Client: A tryptophan sits in a loop at the binding site of my target, a 4Fe-4S dicluster domain-containing protein from a Syntrophomonadaceae bacterium. How does my minibinder meet it?

Target: MKRIFVNAEACTGCGLCQLLCSVHKTGQWHPALARIKIKEMPELELNVPVLCLHCSNPPCEVYCVMNLIYKDPNTGYTLRREDKCIGCRACEIACPFSAAVMDPIREVVVNCDLCEGDPLCVSGCPEGALLYMEDSEAGERKRKAAVSLGAWRASRPRDGRGSL

Starting binder: QELEEMIEMFMKLKGKAGKRYDKLMKVLKLLLKLMKEMEEEAEEGDEGPEEIEEQLEEGRKLFKLLVRHMAAMIEADQ

Structure prediction before any mutation:
């Protein structure tokens, strides 16, 4: 399963990923419409890109009162029936990363869909802070980085599956 | 004006890179269109909102950053 991994140490906070996401997903340019958010952490001197990790046991699925969120059995990605969403935002609150986001125009909650395997935020990041790779490849890179530098740990969203 | 020239330069470079950058190019062109529409609305209103002009300046910075990055990726692929 390929996912987007974050190296926050490389992120400059420029916001290009948010621009690319909002324009590509909605045709409009606004950070609020992006499904990736830059979290500024000035106390750590970091900017952290936050997006859906497609968790294997997603809290968002559990807390959706309309039962609209599910795992695709073939890909393992978290999907939504957006057309039936009532905009209650329970899934956004339940997400430990707050990676589900309210679309303020459609008034539904959405999450990163990896641009169907071609994530523009990855290819468009000039600093290489976003990486699209298999979980197994990410694990090997993390082990190599731990020998050289532990910076990858600071950028990792919390999920129960991996150290990235 | 400057942004349009950057797109034309990138179009020439993209011809060598194939389809890899097609989605990014679509976003660049759409962003340029959106920025032109915002500029026209600000001029017609006599007093464009300060927020629109701040967003346009941000857009110009990010547009240039993206085009330079794409050009660097194309050169690295060669």
């Amino acid at each position: 399963m390929k996912r987007i991994f974050v190296n926050a140490e490389a992120c400059t906070g420029c916001g290009l990923c948010q621009l690319l996401c909002s324009v590509h997903k909605t045709g409009q340019w606004h950070p609020a419409l992006a499904r990736i958010k830059i979290k500024e952490m000035p106390e750590l001197e970091l900017n952290v890109p936050v997006l859906c990790l497609h968790c294997s046991n997603p809290p968002c699925e559990v807390y959706c009162v309309m039962n609209l969120i599910y795992k695709d059995p073939n890909t393992g990605y978290t999907l939504r029936r957006e057309d039936k969403c009532i905009g209650c935002r329970a899934c956004e609150i339940a997400c430990p990363f707050s990676a589900a986001v309210m679309d303020p125009i459609r008034e539904v909650v959405v999450n990163c869909d990896l641009c169907e395997g071609d994530p523009l935020c990855v290819s468009g990041c000039p600093e290489g802070a976003l990486l699209y790779m298999e979980d197994s490849e990410a694990g090997e890179r993390k082990r190599k980085a731990a020998v050289s530098l532990g910076a990858w740990r600071a950028s990792r969203p919390r999920d129960g599956r991996g150290s990235l | 004006q400057e942004l349009e020239e950057m797109i034309e330069m990138f179009m020439k470079l993209k011809g060598k890179a194939g389809k890899r950058y097609d989605k990014l190019m679509k976003v660049l062109k759409l962003l340029l269109k959106l920025m032109k529409e915002m500029e026209e609305e600000a001029e017609e209103g006599d007093e464009g909102p300060e927020e629109i002009e701040e967003q346009l300046e941000e857009g110009r910075k990010l547009f240039k950053l993206l085009v330079r990055h794409m050009a660097a990726m194309i050169e690295a692929d060669q």

Consultant: Every structure here is predicted, and every outcome is inferred from those models, not measured. That tryptophan, target W29, meets binder L31, M35, M38, Q55 and E58. The binder's second and third helices also cover a hydrophobic patch formed by target L16, L19, L20 and V23. Each round mutates the parent, the best design so far.

Client: What about L24N+K61R?

Consultant: Binder L24, in helix 2, rests against target L20, L120 and S123; binder K61, in helix 3, has no steady partner. Predicted affinity is higher, so this becomes the parent. N24 hydrogen-bonds to target S123, and R61 to the backbone of target C14. Binder K23 also gains a bond to the target's C115 backbone. These links may anchor both helices, though neither mutation earns separate credit.

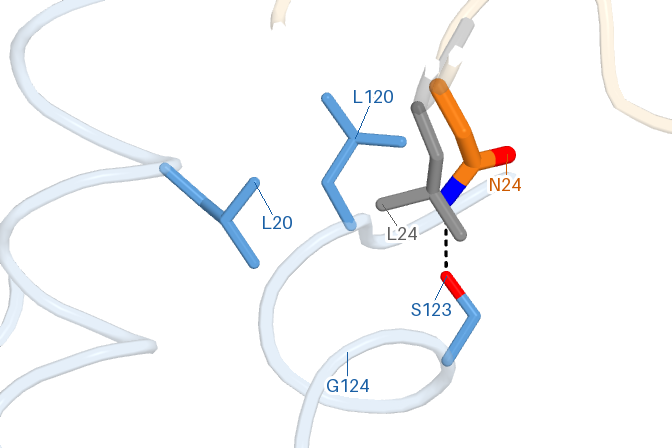
L24N with target L20, L120, S123 and G124, showing the old side chain in gray, the new in orange and the target in blue. The close-ups each come from a single predicted structure, whose polar contacts are dashed; the description keeps to bonds found in a majority of the models.

Client: And V27I+L34I in helix 2?

Consultant: V27 nestles among target L20, V23, H24 and L120, while L34 touches target V23 and Q28. The pair is expected to hurt badly. No reliable binding arrangement emerges; perhaps isoleucine's shape fits poorly at one or both positions.

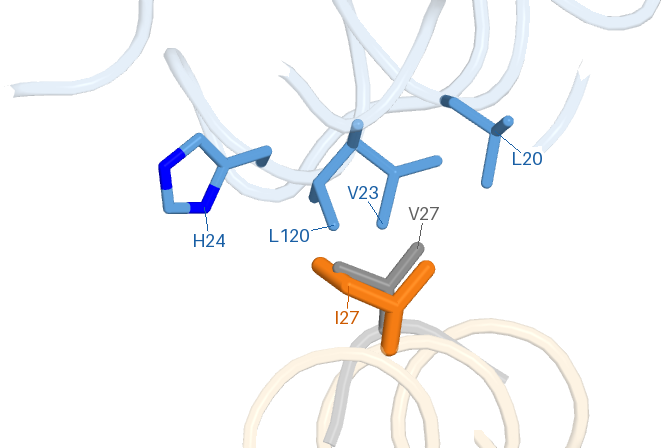
V27I with target L20, V23, H24 and L120.

Client: What does M70N do?

Consultant: M70, in helix 3, only grazes target S123. Predicted affinity is far lower. The binder's placement becomes uncertain, which so slight a contact doesn't explain.

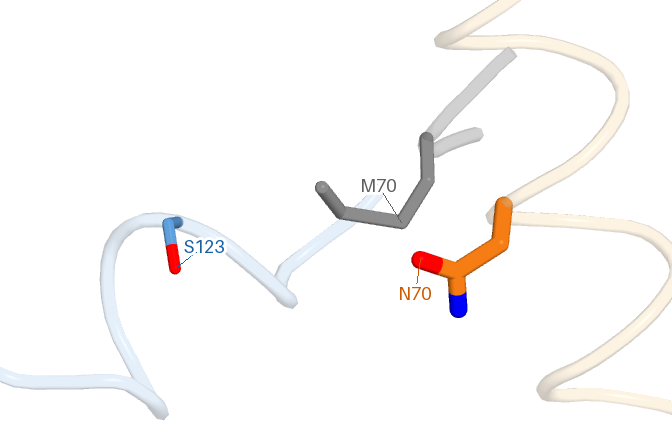
M70N beside target S123.

Client: How about L62F?

Consultant: L62, in helix 3, lies against target C14, L16 and L19. The mutation is computed to be strongly unfavorable. The complex can't be modelled with confidence; a rigid ring may be too bulky for this central spot.

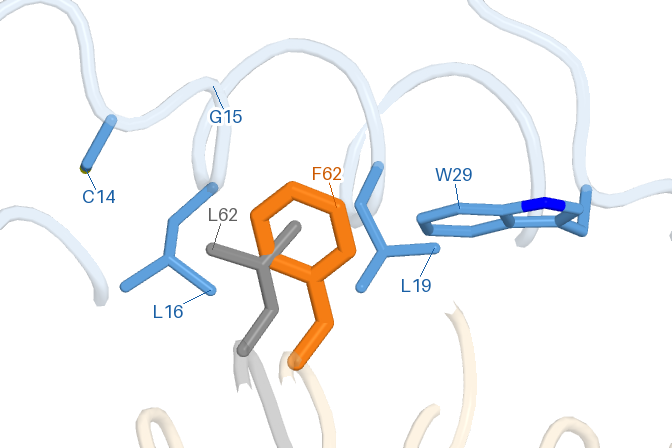
L62F with target C14, G15, L16, L19 and W29.

Client: And E58M+G59R, on the same helix?

Consultant: E58 leans on target W29, which G59 just brushes. This is a much poorer predicted binder. It has no dependable docked position, possibly because arginine needs room near the tryptophan that glycine doesn't, although either mutation could be responsible.

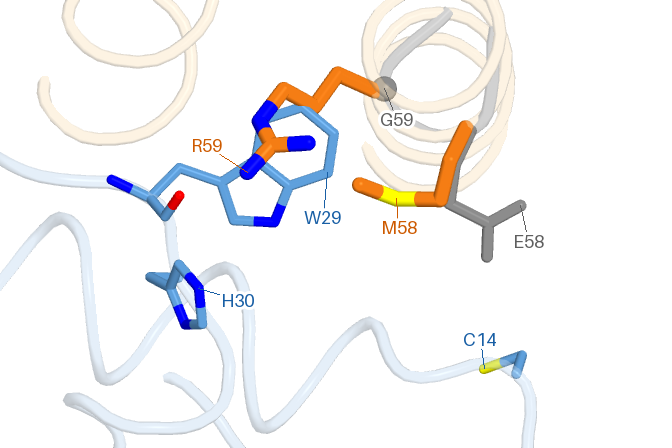
E58M+G59R overlaid on the parent's pose, with target C14, W29 and H30.

Client: What happens with K23R?

Consultant: K23, in helix 2, forms a salt bridge with target D118, bonds to the target's C115 backbone and touches its H24 and L120. Predicted affinity is much lower. Arginine keeps the salt bridge but bonds to the target backbone at D118 instead, and binder N24 and M73 lose contact with target S123. Geometry seems to matter as well as charge.

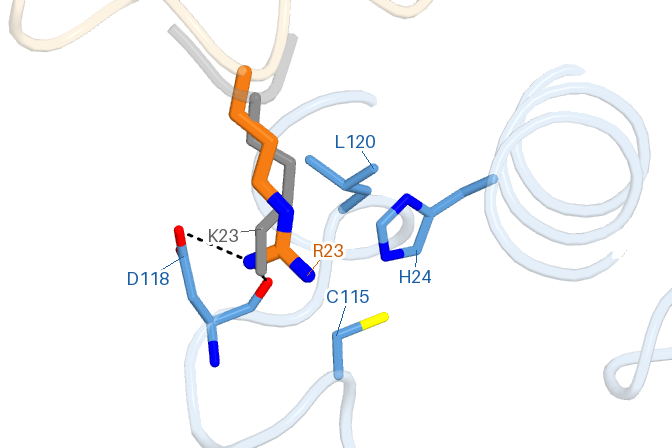
K23R with target H24, C115, D118 and L120.

Client: And L31N?

Consultant: L31, in helix 2, spans target L19 and W29. The mutation is expected to hurt greatly. No trustworthy complex results, plausibly because a short polar amide suits these hydrophobic neighbors poorly.

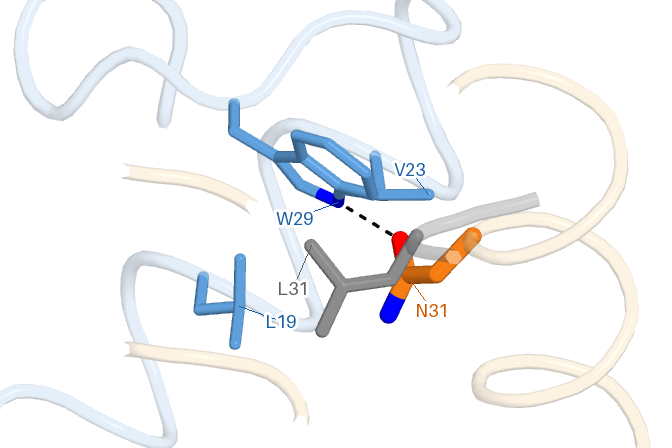
L31N with target L19, V23 and W29.

Client: How does L34R+L62P fare?

Consultant: L34 meets target V23 and Q28, and L62 covers target C14, L16 and L19. Together the mutations are computed to be highly unfavorable. The binding mode is unresolved. Proline could disrupt helix 3, but arginine's share is unknown.

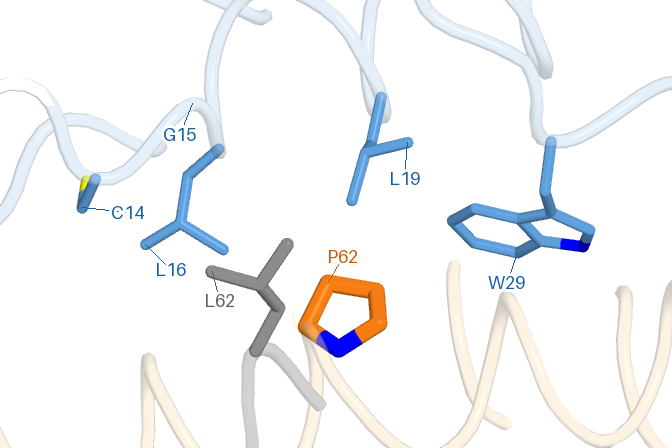
L62P with target C14, G15, L16, L19 and W29.

Client: What about Q55N+E58F in helix 3?

Consultant: Both original residues press against target W29, and Q55 hydrogen-bonds to its backbone. The variant is a far poorer predicted binder. It finds no convincing fit; asparagine may fall short of that backbone, or phenylalanine may crowd the tryptophan.

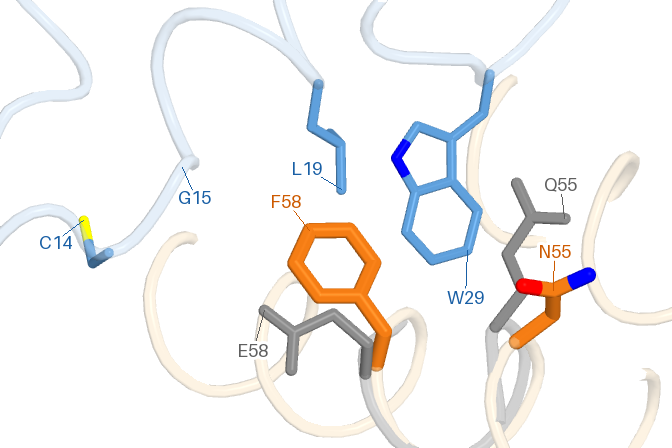
Q55N+E58F overlaid on the parent's pose, with target C14, G15, L19 and W29.

Client: And L30A+L62F?

Consultant: L30, in helix 2, rests on target V23, and L62 on target C14, L16 and L19. Predicted affinity is far lower. A30 hardly reaches target V23, while F62 trades target C14 for W29. Since L62F fares badly alone, alanine needn't be the cause.

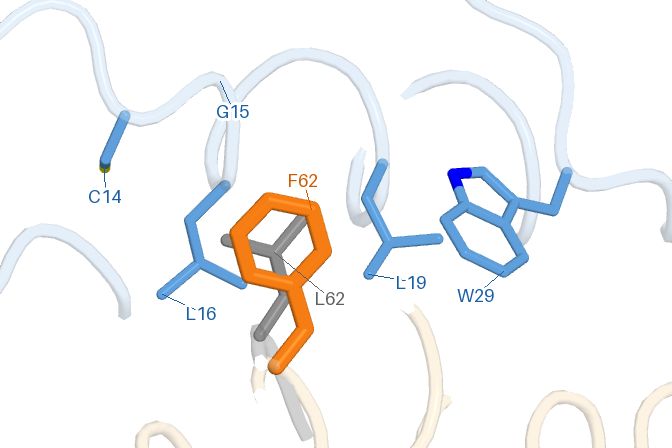
L62F, from L30A+L62F, with target C14, G15, L16, L19 and W29.

Client: What does A71K do?

Consultant: A71, in helix 3, makes no lasting contact with the target. Lysine is expected to hurt considerably. The docking becomes unreliable, for reasons the contacts don't reveal.

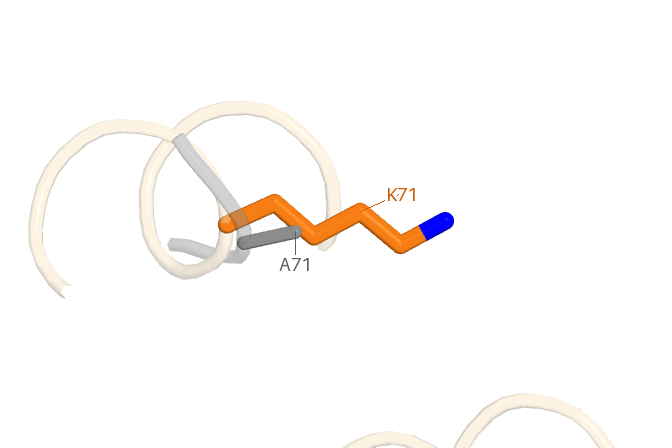
A71K overlaid on the parent's pose, with no target residue near enough to draw.

Client: And M35W?

Consultant: In this parent, M35 of helix 2 has no steady target partner. Predicted affinity is lower. W35 finds none either. Binder M38 gains contact with target W29, but binder Q55 loses its hold there, and binder L66 leaves target L16. The large ring may shift the helices indirectly.

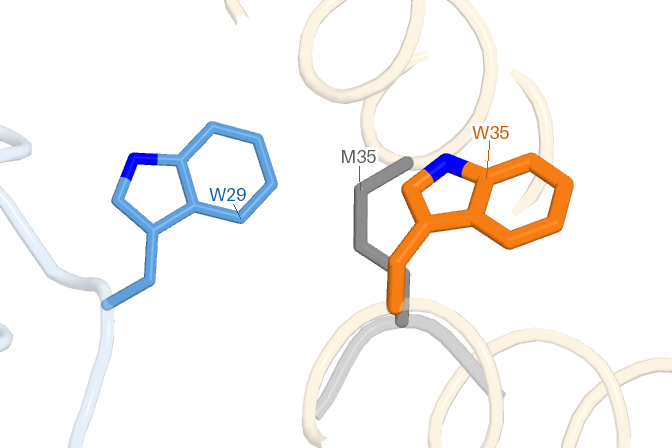
M35W beside target W29.

Client: How about L30R?

Consultant: L30 touches only target V23. The mutation is computed to be strongly favorable, and joins L24N+K61R in the new parent. R30 keeps that contact and hydrogen-bonds to the backbone of target G27. Its long stem probably stands in for leucine while its tip secures the loop, outweighing the loss of binder L34's contact with target V23 and binder L66's with target L20.

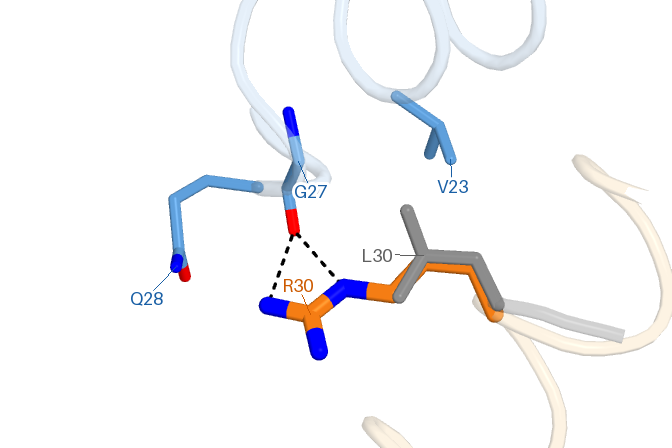
L30R with target V23, G27 and Q28.

Client: What happens with Q55Y+L62F?

Consultant: Q55 holds the backbone of target W29, and L62 now sits on target G15, L16 and L19. This is a much poorer predicted binder. Y55 touches the tryptophan without the hydrogen bond, and F62 spreads onto target C14 and W29. Binder L31 loses target W29, and binder L65 loses target C14 and P126. Crowding by phenylalanine would fit the earlier rounds, though the missing bond may contribute.

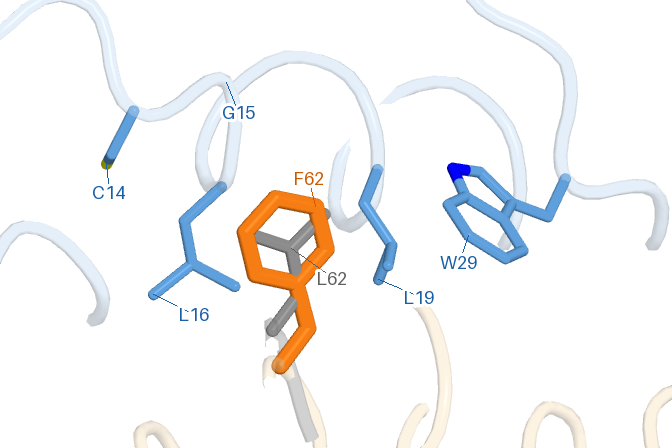
L62F, from Q55Y+L62F, with target C14, G15, L16, L19 and W29.

Client: And L66F+H69Q in helix 3?

Consultant: L66 touches target L16; H69 bonds to the target's S123 backbone and lies along its G124, C125 and P126. Predicted affinity is far lower. F66 adds target L20 and G124, and Q69 adds a backbone bond to target C125, but binder K23 loses its salt bridge to target D118. That loss may outweigh the local gains.

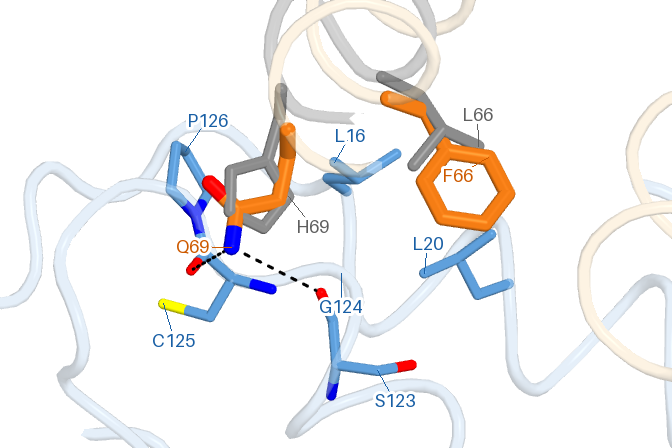
L66F+H69Q with target L16, L20, S123, G124, C125 and P126.

Client: What about A17P+L34I?

Consultant: A17, in a binder loop, has no stable target contact, while L34 meets target Q28. The pair is expected to hurt. P17 gains no partner and I34 keeps target Q28, but binder V27 loses target H24. Either mutation might nudge helix 2.

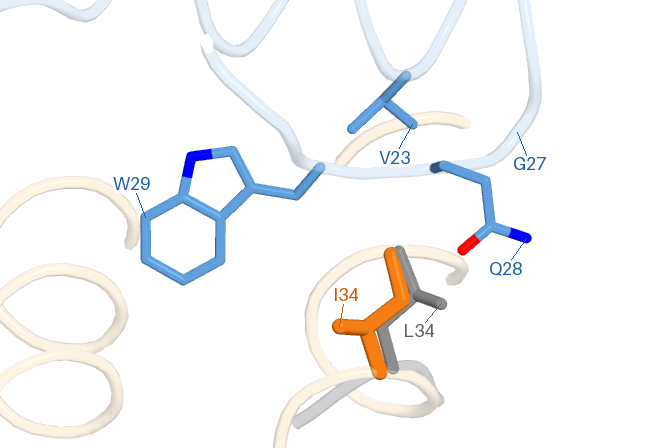
L34I with target V23, G27, Q28 and W29.

Client: Which design comes out best overall?

Consultant: The one carrying L24N+L30R+K61R, a far better predicted binder than the start.

Final binder: QELEEMIEMFMKLKGKAGKRYDKNMKVLKRLLKLMKEMEEEAEEGDEGPEEIEEQLEEGRRLFKLLVRHMAAMIEADQ

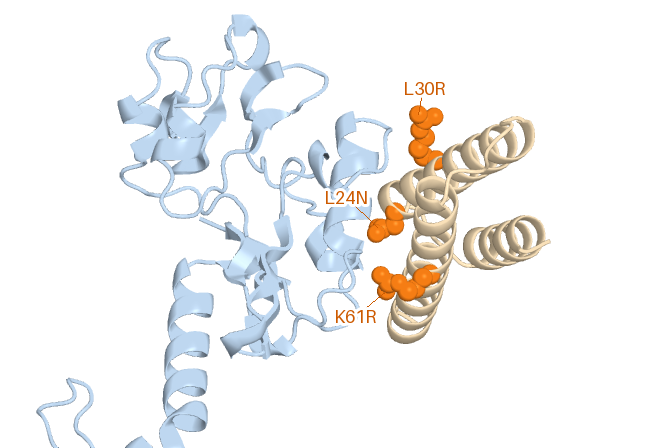
The final complex, with the target pale blue, the binder pale orange and the L24N+L30R+K61R side chains as orange spheres.

Client: So what does this target want from a binder?

Consultant: The predictions favor a core of modestly sized aliphatic side chains. Binder V27, L31, L62, L65 and L66 cover the target's hydrophobic patch, with binder L31, Q55 and E58 gathered around target W29.

Around that core, they favor polar side chains that reach the backbone of the target's loops: binder R30 to target G27, Q55 to target W29, R61 to target C14, and H69 to target S123. Lysine at binder position 23 supplies the salt bridge to target D118. Binder N24 is less certain, since it arrives together with R61 and has no steady contact in the final complex.

They disfavor phenylalanine at binder position 62, arginine at 23, asparagine at 31 or 70, tryptophan at 35 and lysine at 71, so even positions with little target contact deserve care. Extra contacts appear to be a poor trade when they cost the salt bridge or an existing backbone hydrogen bond.